The target is a cysteine-rich CPCC domain-containing protein from Bacillota: MKKYRCLCCGNLTLATRAEYDICPVCFWEDDAYLMLDGDEMRFLYYEQKPLPEDLLNLHSGANHGLTLKEGQQNYKAFGACEKEMIPHVRKPKPFEKS

The starting binder is a nanobody of 121 residues: QLQLVESGGGLVQAGGSMRLSCAASGTESIPMMGWHRQAPGKQRELVARILGGVTYYDDSVKGRFTISRDNTKNTVYLQMNSLKVEDTAVYYCAAATTHWDDGEPDYKRYWGQGTQVTVSS

Co-folded model of the target and the binder:
């Protein structure tokens, strides 16, 4: 079963790409905003890395206007994309970290 | 599977009010329900949601919009007051069901079909 990597926490937690699926590890909603240049599959190549700086600085309406960079920094700091989501997330499973 | 049925959209003048409703059908537990919107040429964005009884609002709608939920009917409402032209969008009901495995959550996202809200000046 194919899983997609959450761009915020890096774990293979998402069932779909760009359909607002919710990462159970960090609560980032995988929004379509990051596909704006008309290339619907553009994110798939970014799963390998590194992410471009202009992608990291895009504001996500689905995530309260957070940039992806802010979400990533929050995850490192306290384990979720936003402090309000801390009670609603879980640690990544071993198969999600690869 | 979960189905979401929205109602209540339409045309309203700026300064007016409108109430959206979304009824969920199915047997799954629904810990999160809410509303997103998508204006022409823009990304779909979170408007409001309820998760575990705690409400969240986008800053652009705080003080004007109120989300509420009737858990006995699995229905979420969005009361929209003091509407502005920039509130014009397709509004989507959103829900997430929880699948518990040994006390750990996984989520599955569901969407309604969307309802048009048009605010005229």
């Amino acid at each position: 079963m194919k899983k997609y990597r959450c761009l915020c926490c890096g774990n293979l937690t998402l069932a779909t790409r760009a359909e607002y699926d919710i990462c159970p590890v960090c609560f980032w909603e995988d929004d379509a905003y990051l596909m704006l240049d008309g290339d619907e599959m553009r994110f798939l190549y970014y799963e390998q890395k590194p992410l471009p700086e202009d992608l990291l600085n895009l504001h996500s309406g689905a995530n309260h206007g957070l940039t992806l960079k802010e979400g990533q920094q929050n995850y490192k700091a306290f384990g979720a994309c936003e402090k309000e989501m801390i009670p609603h997330v879980r640690k990544p499973k071993p198969f999600e970290k690869s | 599977q979960l189905q979401l049925v929205e109602s209540g959209g339409g045309l309203v003048q700026a300064g007016g009010s409108m109430r959206l409703s979304c009824a969920a059908s199915g047997t799954e537990s629904i810990p999160m329900m809410g509303w997103h919107r998508q204006a022409p040429g823009k990304q779909r964005e979170l408007v409001a949601r309820i998760l575990g009884g705690v409400t969240y609002y986008d800053d652009s709608v705080k003080g004007r919009f109120t989300i509420s939920r009737d858990n006995t009917k699995n229905t979420v409402y969005l009361q929209m007051n003091s509407l502005k032209v920039e509130d014009t969008a397709v509004y989507y009901c959103a829900a997430a069901t929880t699948h518990w495995d040994d006390g750990e959550p996984d989520y599955k996202r569901y969407w309604g079909q969307g309802t048009q809200v048009t605010v005229s000046s």

The site includes target strand residues Y20, I22 and F27, which offer nonpolar surface, along with acidic E29. Target H64, H88, R90 and K93 add polar and basic groups. Residues are numbered sequentially along each chain, without an antibody numbering scheme.

All structures and binding outcomes here are computed predictions, not experimental measurements. Each round edits the binder and compares the variant with the reference, the best design so far.

## Round 1: CDR2 and CDR3 arginines

Do R49Y and R109N give the binder better affinity than the reference has? No, predicted affinity is poorer.

Both arginines form salt bridges with target E29, and R109 also lies against target I22 and hydrogen-bonds to the backbone of target Y20. The variant cannot be placed reliably, but losing both positive partners of E29 is a plausible cause.

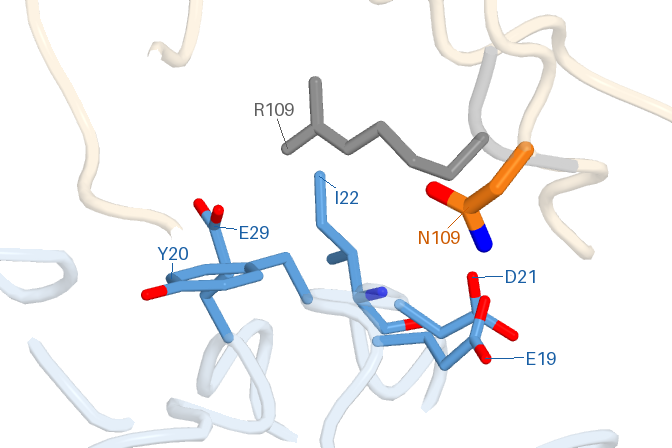
R109N is shown with the old side chain gray, the new one orange, and target Y20, I22 and E29 blue. In every panel, a dashed line is a polar contact in that particular model; some don't hold up in repeat predictions, and the text doesn't count them.

## Round 2: Positions 105, 106 and 109

If we introduce P105K, D106I and R109I, should the binder improve? No, expect a large decline.

In the reference, P105 rests against target R90 and hydrogen-bonds to it through the backbone, while D106 supplies a salt bridge. The variant's pose is uncertain. It probably suffers from losing charge pairing at both target R90 and E29.

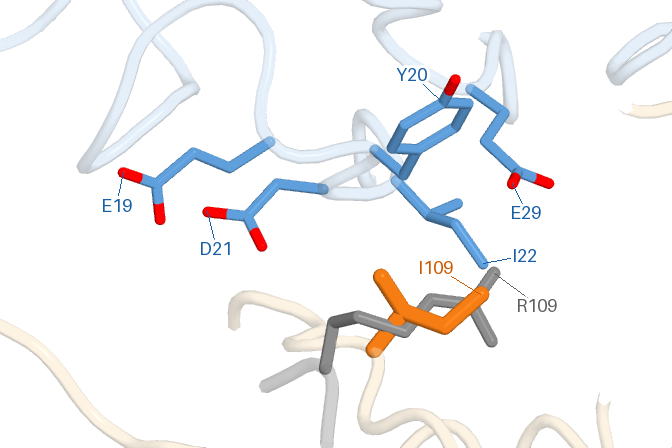
R109I appears beside target Y20, I22 and E29.

## Round 3: Positions 105 and 109

True or false: with P105D and R109W, the binder no longer matches the reference. True, it is predicted to bind far less well.

No dependable pose emerges. Aspartate lacks the proline ring that meets target R90, and tryptophan cannot replace the salt bridge to target E29. Either loss could matter.

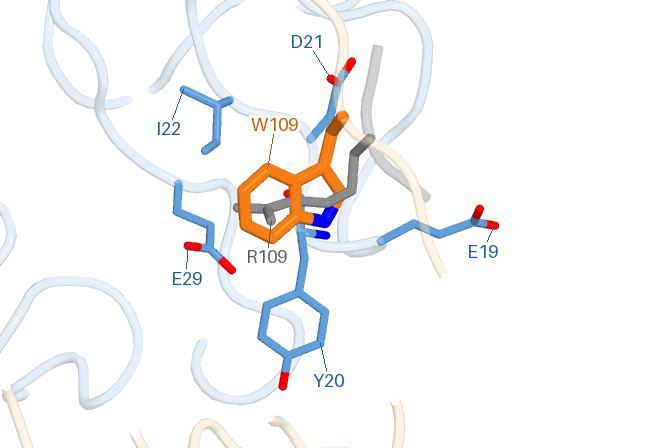
R109W is drawn with target Y20, I22 and E29.

## Round 4: Position 101

Which binds more tightly, the D101Q variant or the reference? Neither; their predicted binding is about equal.

Both side chains only graze target K93 from CDR3, so the charge here seems to contribute little in this design. The starting binder remains the reference.

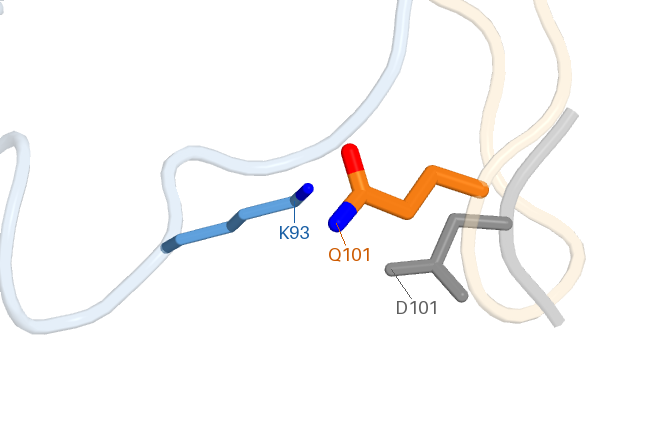
D101Q is shown near target K93.

## Round 5: Across the three CDRs

Would M32F, L51K and Y107F make the binder better? Probably not; the prediction is worse.

All three original residues touch target F27. Binder M32 and Y107 also meet target I22, and Y107 hydrogen-bonds to the backbone of target H88. With no trustworthy new pose, extra bulk, a charge beside nonpolar surface and a missing hydroxyl all remain possible causes.

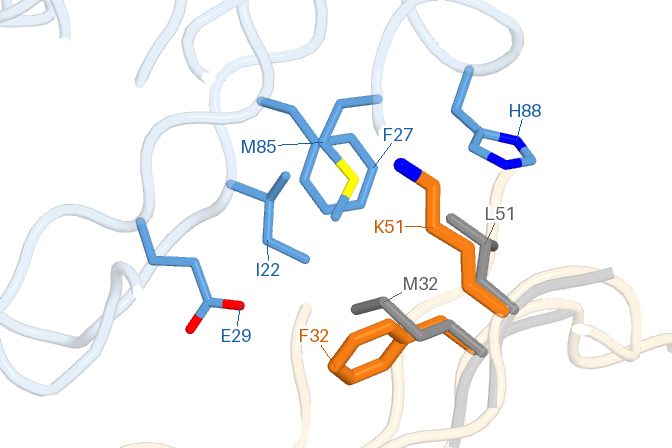
L51K and M32F are laid onto the earlier pose, beside target I22, F27 and H88.

## Round 6: The aspartate at 106

Weaker or stronger: the binder with D106E? Stronger, by prediction.

Glutamate keeps the salt bridge to target R90 and adds packing against target P24 and R90. Its extra methylene probably gives useful reach while preserving the charge. Nearby, binder Y107 trades its contacts with target P24 and the H88 backbone for packing and a different hydrogen bond at H88, and binder P105 loses its backbone bond to R90. D106E is carried forward.

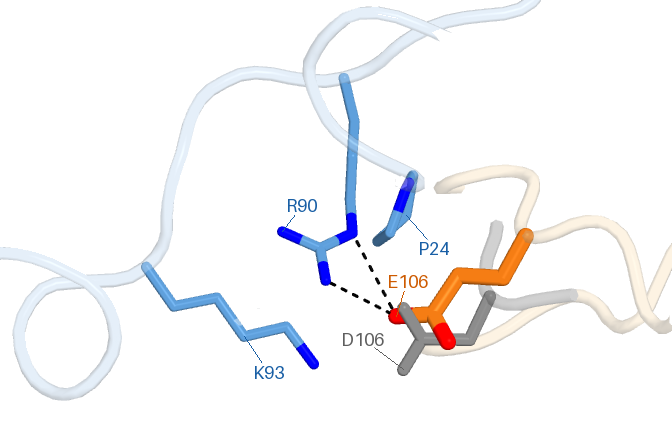
D106E appears with target P24, R90 and K93.

## Round 7: Positions 99 and 104

Do H99Y and E104L improve affinity over the reference? Yes, modelled affinity is better.

Position 99 has no lasting target contact before or after. Leucine at 104 lies against target R90 as glutamate does, perhaps suiting the arginine's hydrocarbon stem. Binder P105 regains its backbone bond to R90, while E106 loses its added packing. Neither edit can be credited alone, and both join the reference.

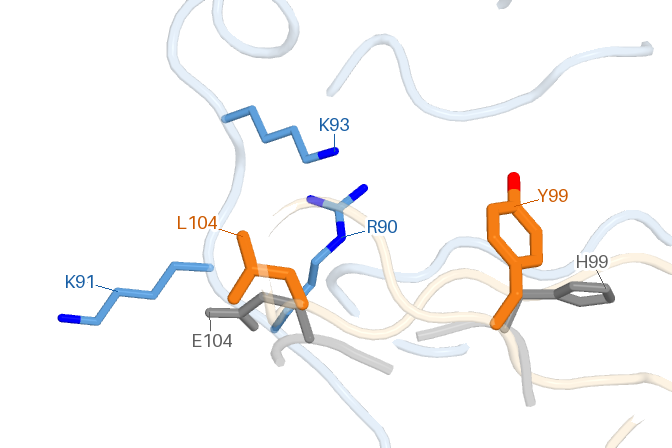
E104L and H99Y are shown with target R90, K91 and K93.

## Round 8: Positions 49, 56 and 107

Should we expect an improvement from R49Y, Y56N and Y107N? No, expect a steep decline.

In the current reference, R49 and Y56 both lean on target H64, with R49 also hydrogen-bonding to it. Binder Y107 spans target I22, P24, F27 and H88. The new pose is unresolved, but small, polar asparagines are unlikely to cover what the two rings cover.

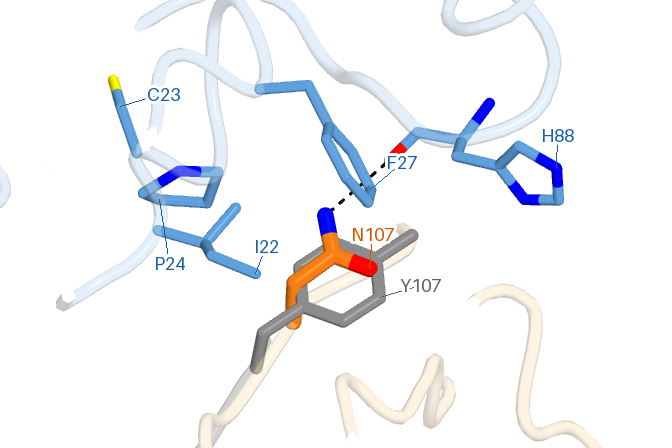
Y107N is drawn among target I22, P24, F27 and H88.

## Round 9: Positions 29 and 96

True or false: S29I and A96S leave the binder weaker than the reference. True, its computed binding is much weaker.

Binder position 29 makes no steady contact in either form, and position 96 only brushes target I22 as alanine or serine. Binder Y107 loses its packing on target H88, but the contacts do not explain so large a drop.

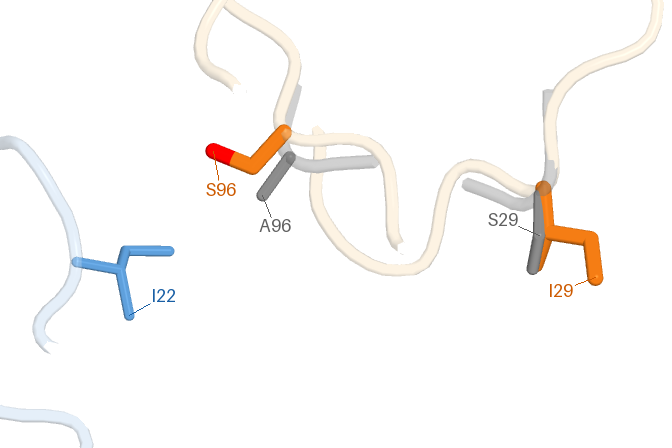
A96S and S29I appear with target I22.

## Round 10: Glycines in CDR3

Compare the variant carrying P105G and E106G with the reference: which binds more tightly? The reference is predicted to.

The glycines barely reach the target, giving up proline's hold on target R90 and glutamate's salt bridges to target R90 and K93. The binder shifts and gains backbone hydrogen bonds at target D21 and I22. These apparently fail to offset the lost side chains and a possibly looser loop.

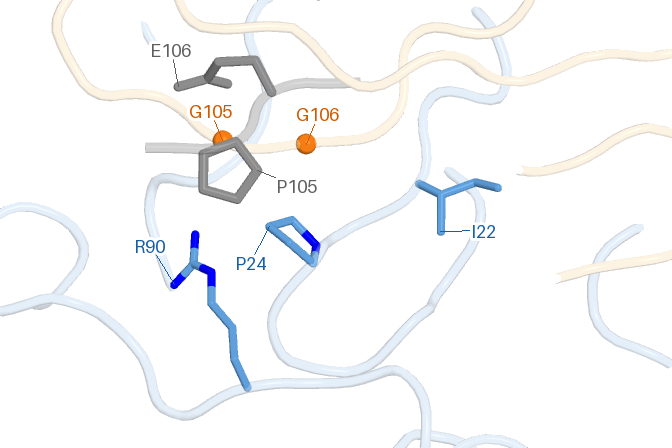
P105G and E106G are shown near target I22, P24 and R90, with the old binder laid onto the new pose.

## Round 11: Positions 49 and 105

Would R49V and P105E make a better binder? Probably not; it looks far worse in the prediction.

Valine's side chain cannot keep arginine's hydrogen bond to target H64, and glutamate replaces the proline ring resting on target R90. No convincing pose results. An acid near R90 may sound attractive, but it does not rescue this pair.

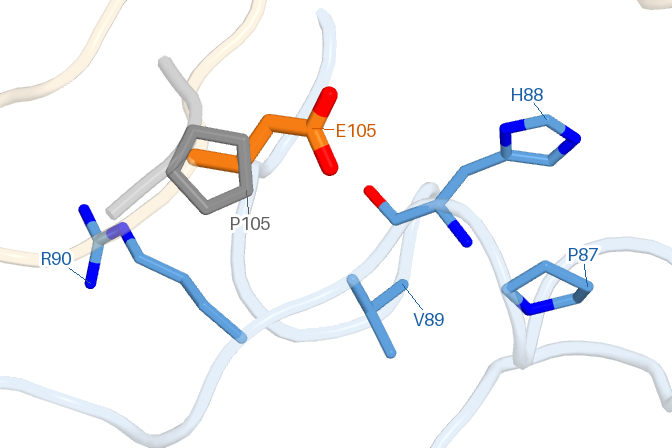
P105E is laid onto the earlier pose, beside target H88, V89 and R90.

## Round 12: Positions 104 and 105

Weaker or stronger: the binder with L104W and P105S? Weaker, as modelled.

Tryptophan extends leucine's contact with target R90 to target P92, K93 and P94. Serine keeps the backbone bond to R90 but loses proline's packing, and binder Y107 stops packing on target H88. Proline's shape may matter more than the added surface, although the two effects are not separated.

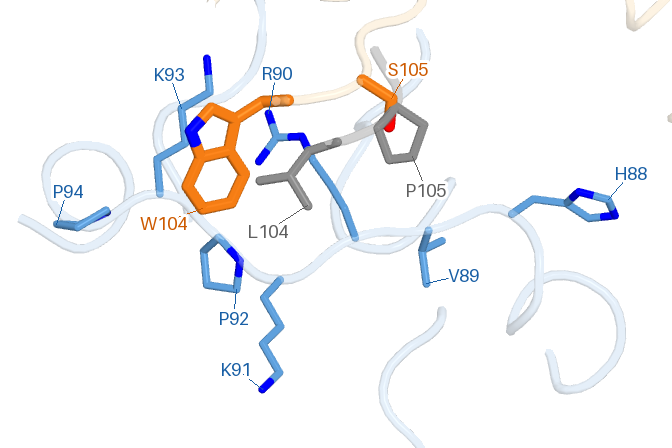
L104W and P105S appear along target R90, P92, K93 and P94.

## Round 13: Position 96

Does A96F give better affinity than the reference has? No, predicted affinity is far poorer.

Alanine makes only glancing contact with target I22, and the phenylalanine variant has no reliable pose. A large ring at the base of CDR3 may crowd the loop or the interface. Serine also features in a poor variant, hinting that this position prefers something both small and nonpolar.

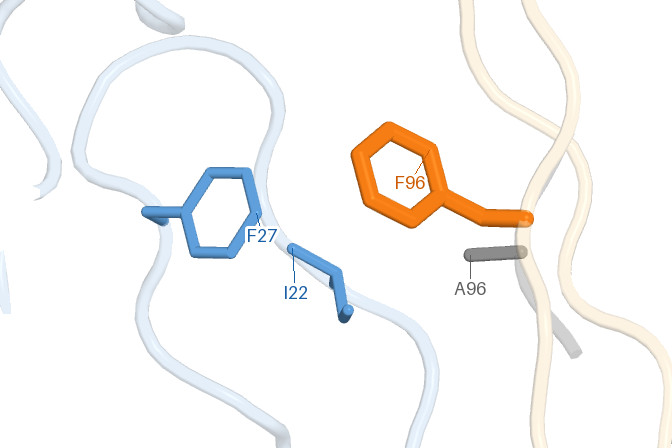
A96F is drawn beside target I22 and F27.

## Round 14: Positions 55, 100 and 101

If we introduce T55P, W100Y and D101E, should the binder improve? Yes, improvement is expected.

Positions 55 and 100 have no persistent target contact in either design. D101 by now forms a salt bridge with target K93, which E101 only skims in this variant. The contacts do not account for the gain. All three edits are carried forward.

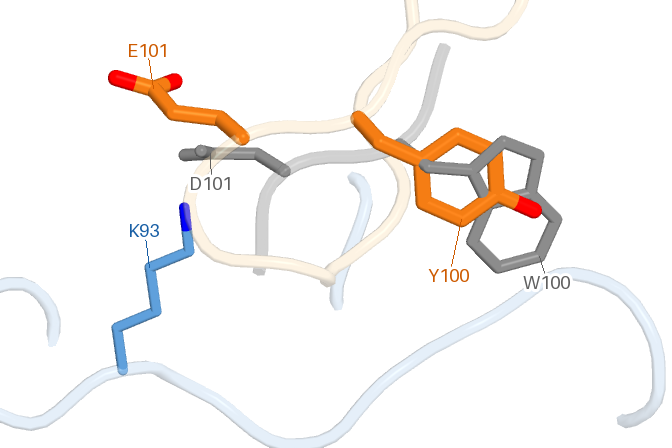
D101E and W100Y are shown with target K93.

## Round 15: The glutamate at 106

True or false: with E106W, the binder falls behind the reference. True, it is predicted to bind less well.

Tryptophan removes a like-charge pairing with target E96, but also the salt bridges to target R90 and K93. The binder shifts, with the ring settling against target K3, T13 and P24. Together with the earlier variants, this suggests that charge and reach serve this position better than bulk.

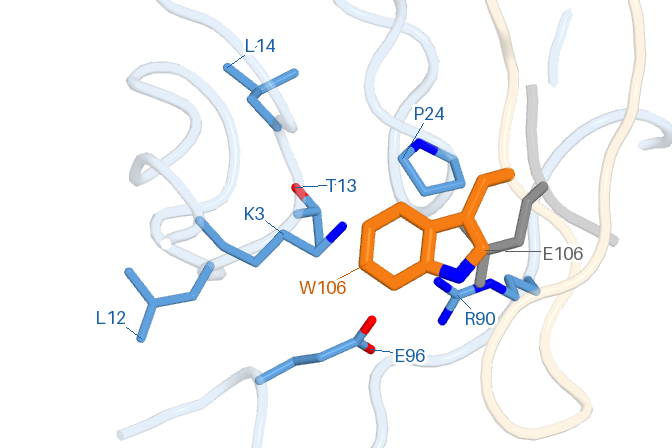
E106W appears among target K3, T13, P24, R90 and E96.

## Round 16: Positions 49 and 98

Which binds more tightly, the reference or the variant with R49E and T98V? The variant, according to the prediction.

Glutamate keeps the hydrogen bond to target H64, but loses arginine's salt bridge, now to target E84, and sits near the like charge of target E29. Position 98 makes no steady contact either way. These contacts leave the gain unexplained, and either edit could be responsible. Both enter the reference.

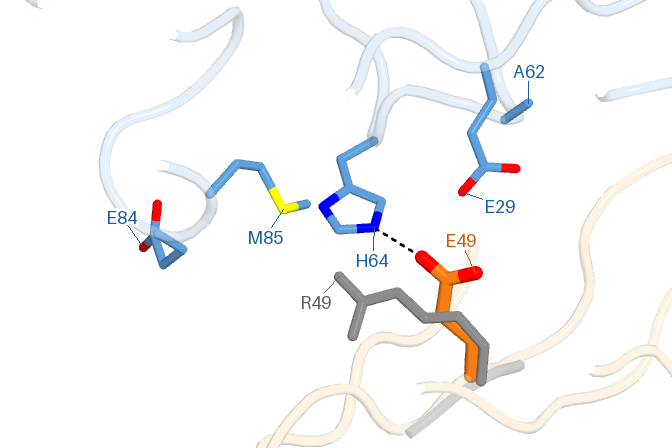
R49E is drawn with target E29, H64 and E84.

## Round 17: Positions 104, 106 and 107

Would L104K, E106F and Y107F make the binder better? Probably not; its predicted binding is far worse.

Lysine brings positive charge to a position touching target R90. E106F removes the acid paired with target R90 and K93, and Y107F removes the hydroxyl that likely bonds to the backbone of target H88. The pose is uncertain, and any of these could contribute.

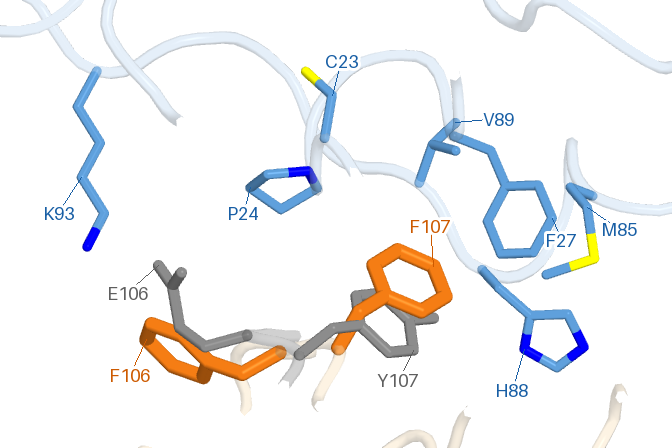
Y107F and E106F appear near target P24, F27, H88 and K93.

## The best design and what the target wants

The round 16 variant ranks highest, with a confidently modelled interface and far better predicted binding than the start. It carries R49E, T55P, T98V, H99Y, W100Y, D101E, E104L and D106E.

Its sequence is: QLQLVESGGGLVQAGGSMRLSCAASGTESIPMMGWHRQAPGKQRELVAEILGGVPYYDDSVKGRFTISRDNTKNTVYLQMNSLKVEDTAVYYCAAATVYYEDGLPEYKRYWGQGTQVTVSS

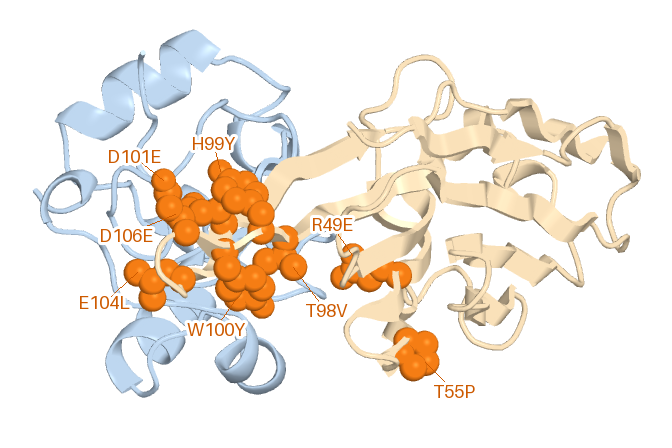
The whole complex shows the target in pale blue, the binder in pale orange and the side chains that differ from the start as orange spheres.

The predictions favor a CDR3 that matches both kinds of charge on the target. Glutamate at binder position 106 pairs with target R90 and K93, and single edits place it above both aspartate and tryptophan. Binder L104 and P105 lie against R90, and E101 pairs with K93 in this design. Arginine at 109 serves target E29, I22 and the Y20 backbone. Every variant replacing it fares worse, though always alongside other edits.

They also favor aromatic and nonpolar cover for target I22, P24, F27 and H88, supplied by binder Y107 with help from M32 and L51. Target H64 takes a hydrogen-bonding partner at binder position 49 and a ring at 56. In the framework, H36, R44 and W111 gather around target Y20, and L46 meets target A62.

The predictions argue against bulk at binder position 96 and against removing the acid at 106. Less directly, because the evidence comes from combined edits, they discourage replacing P105, Y107 or R109. Additional contact surface is no guarantee of better predicted binding when it costs these interactions.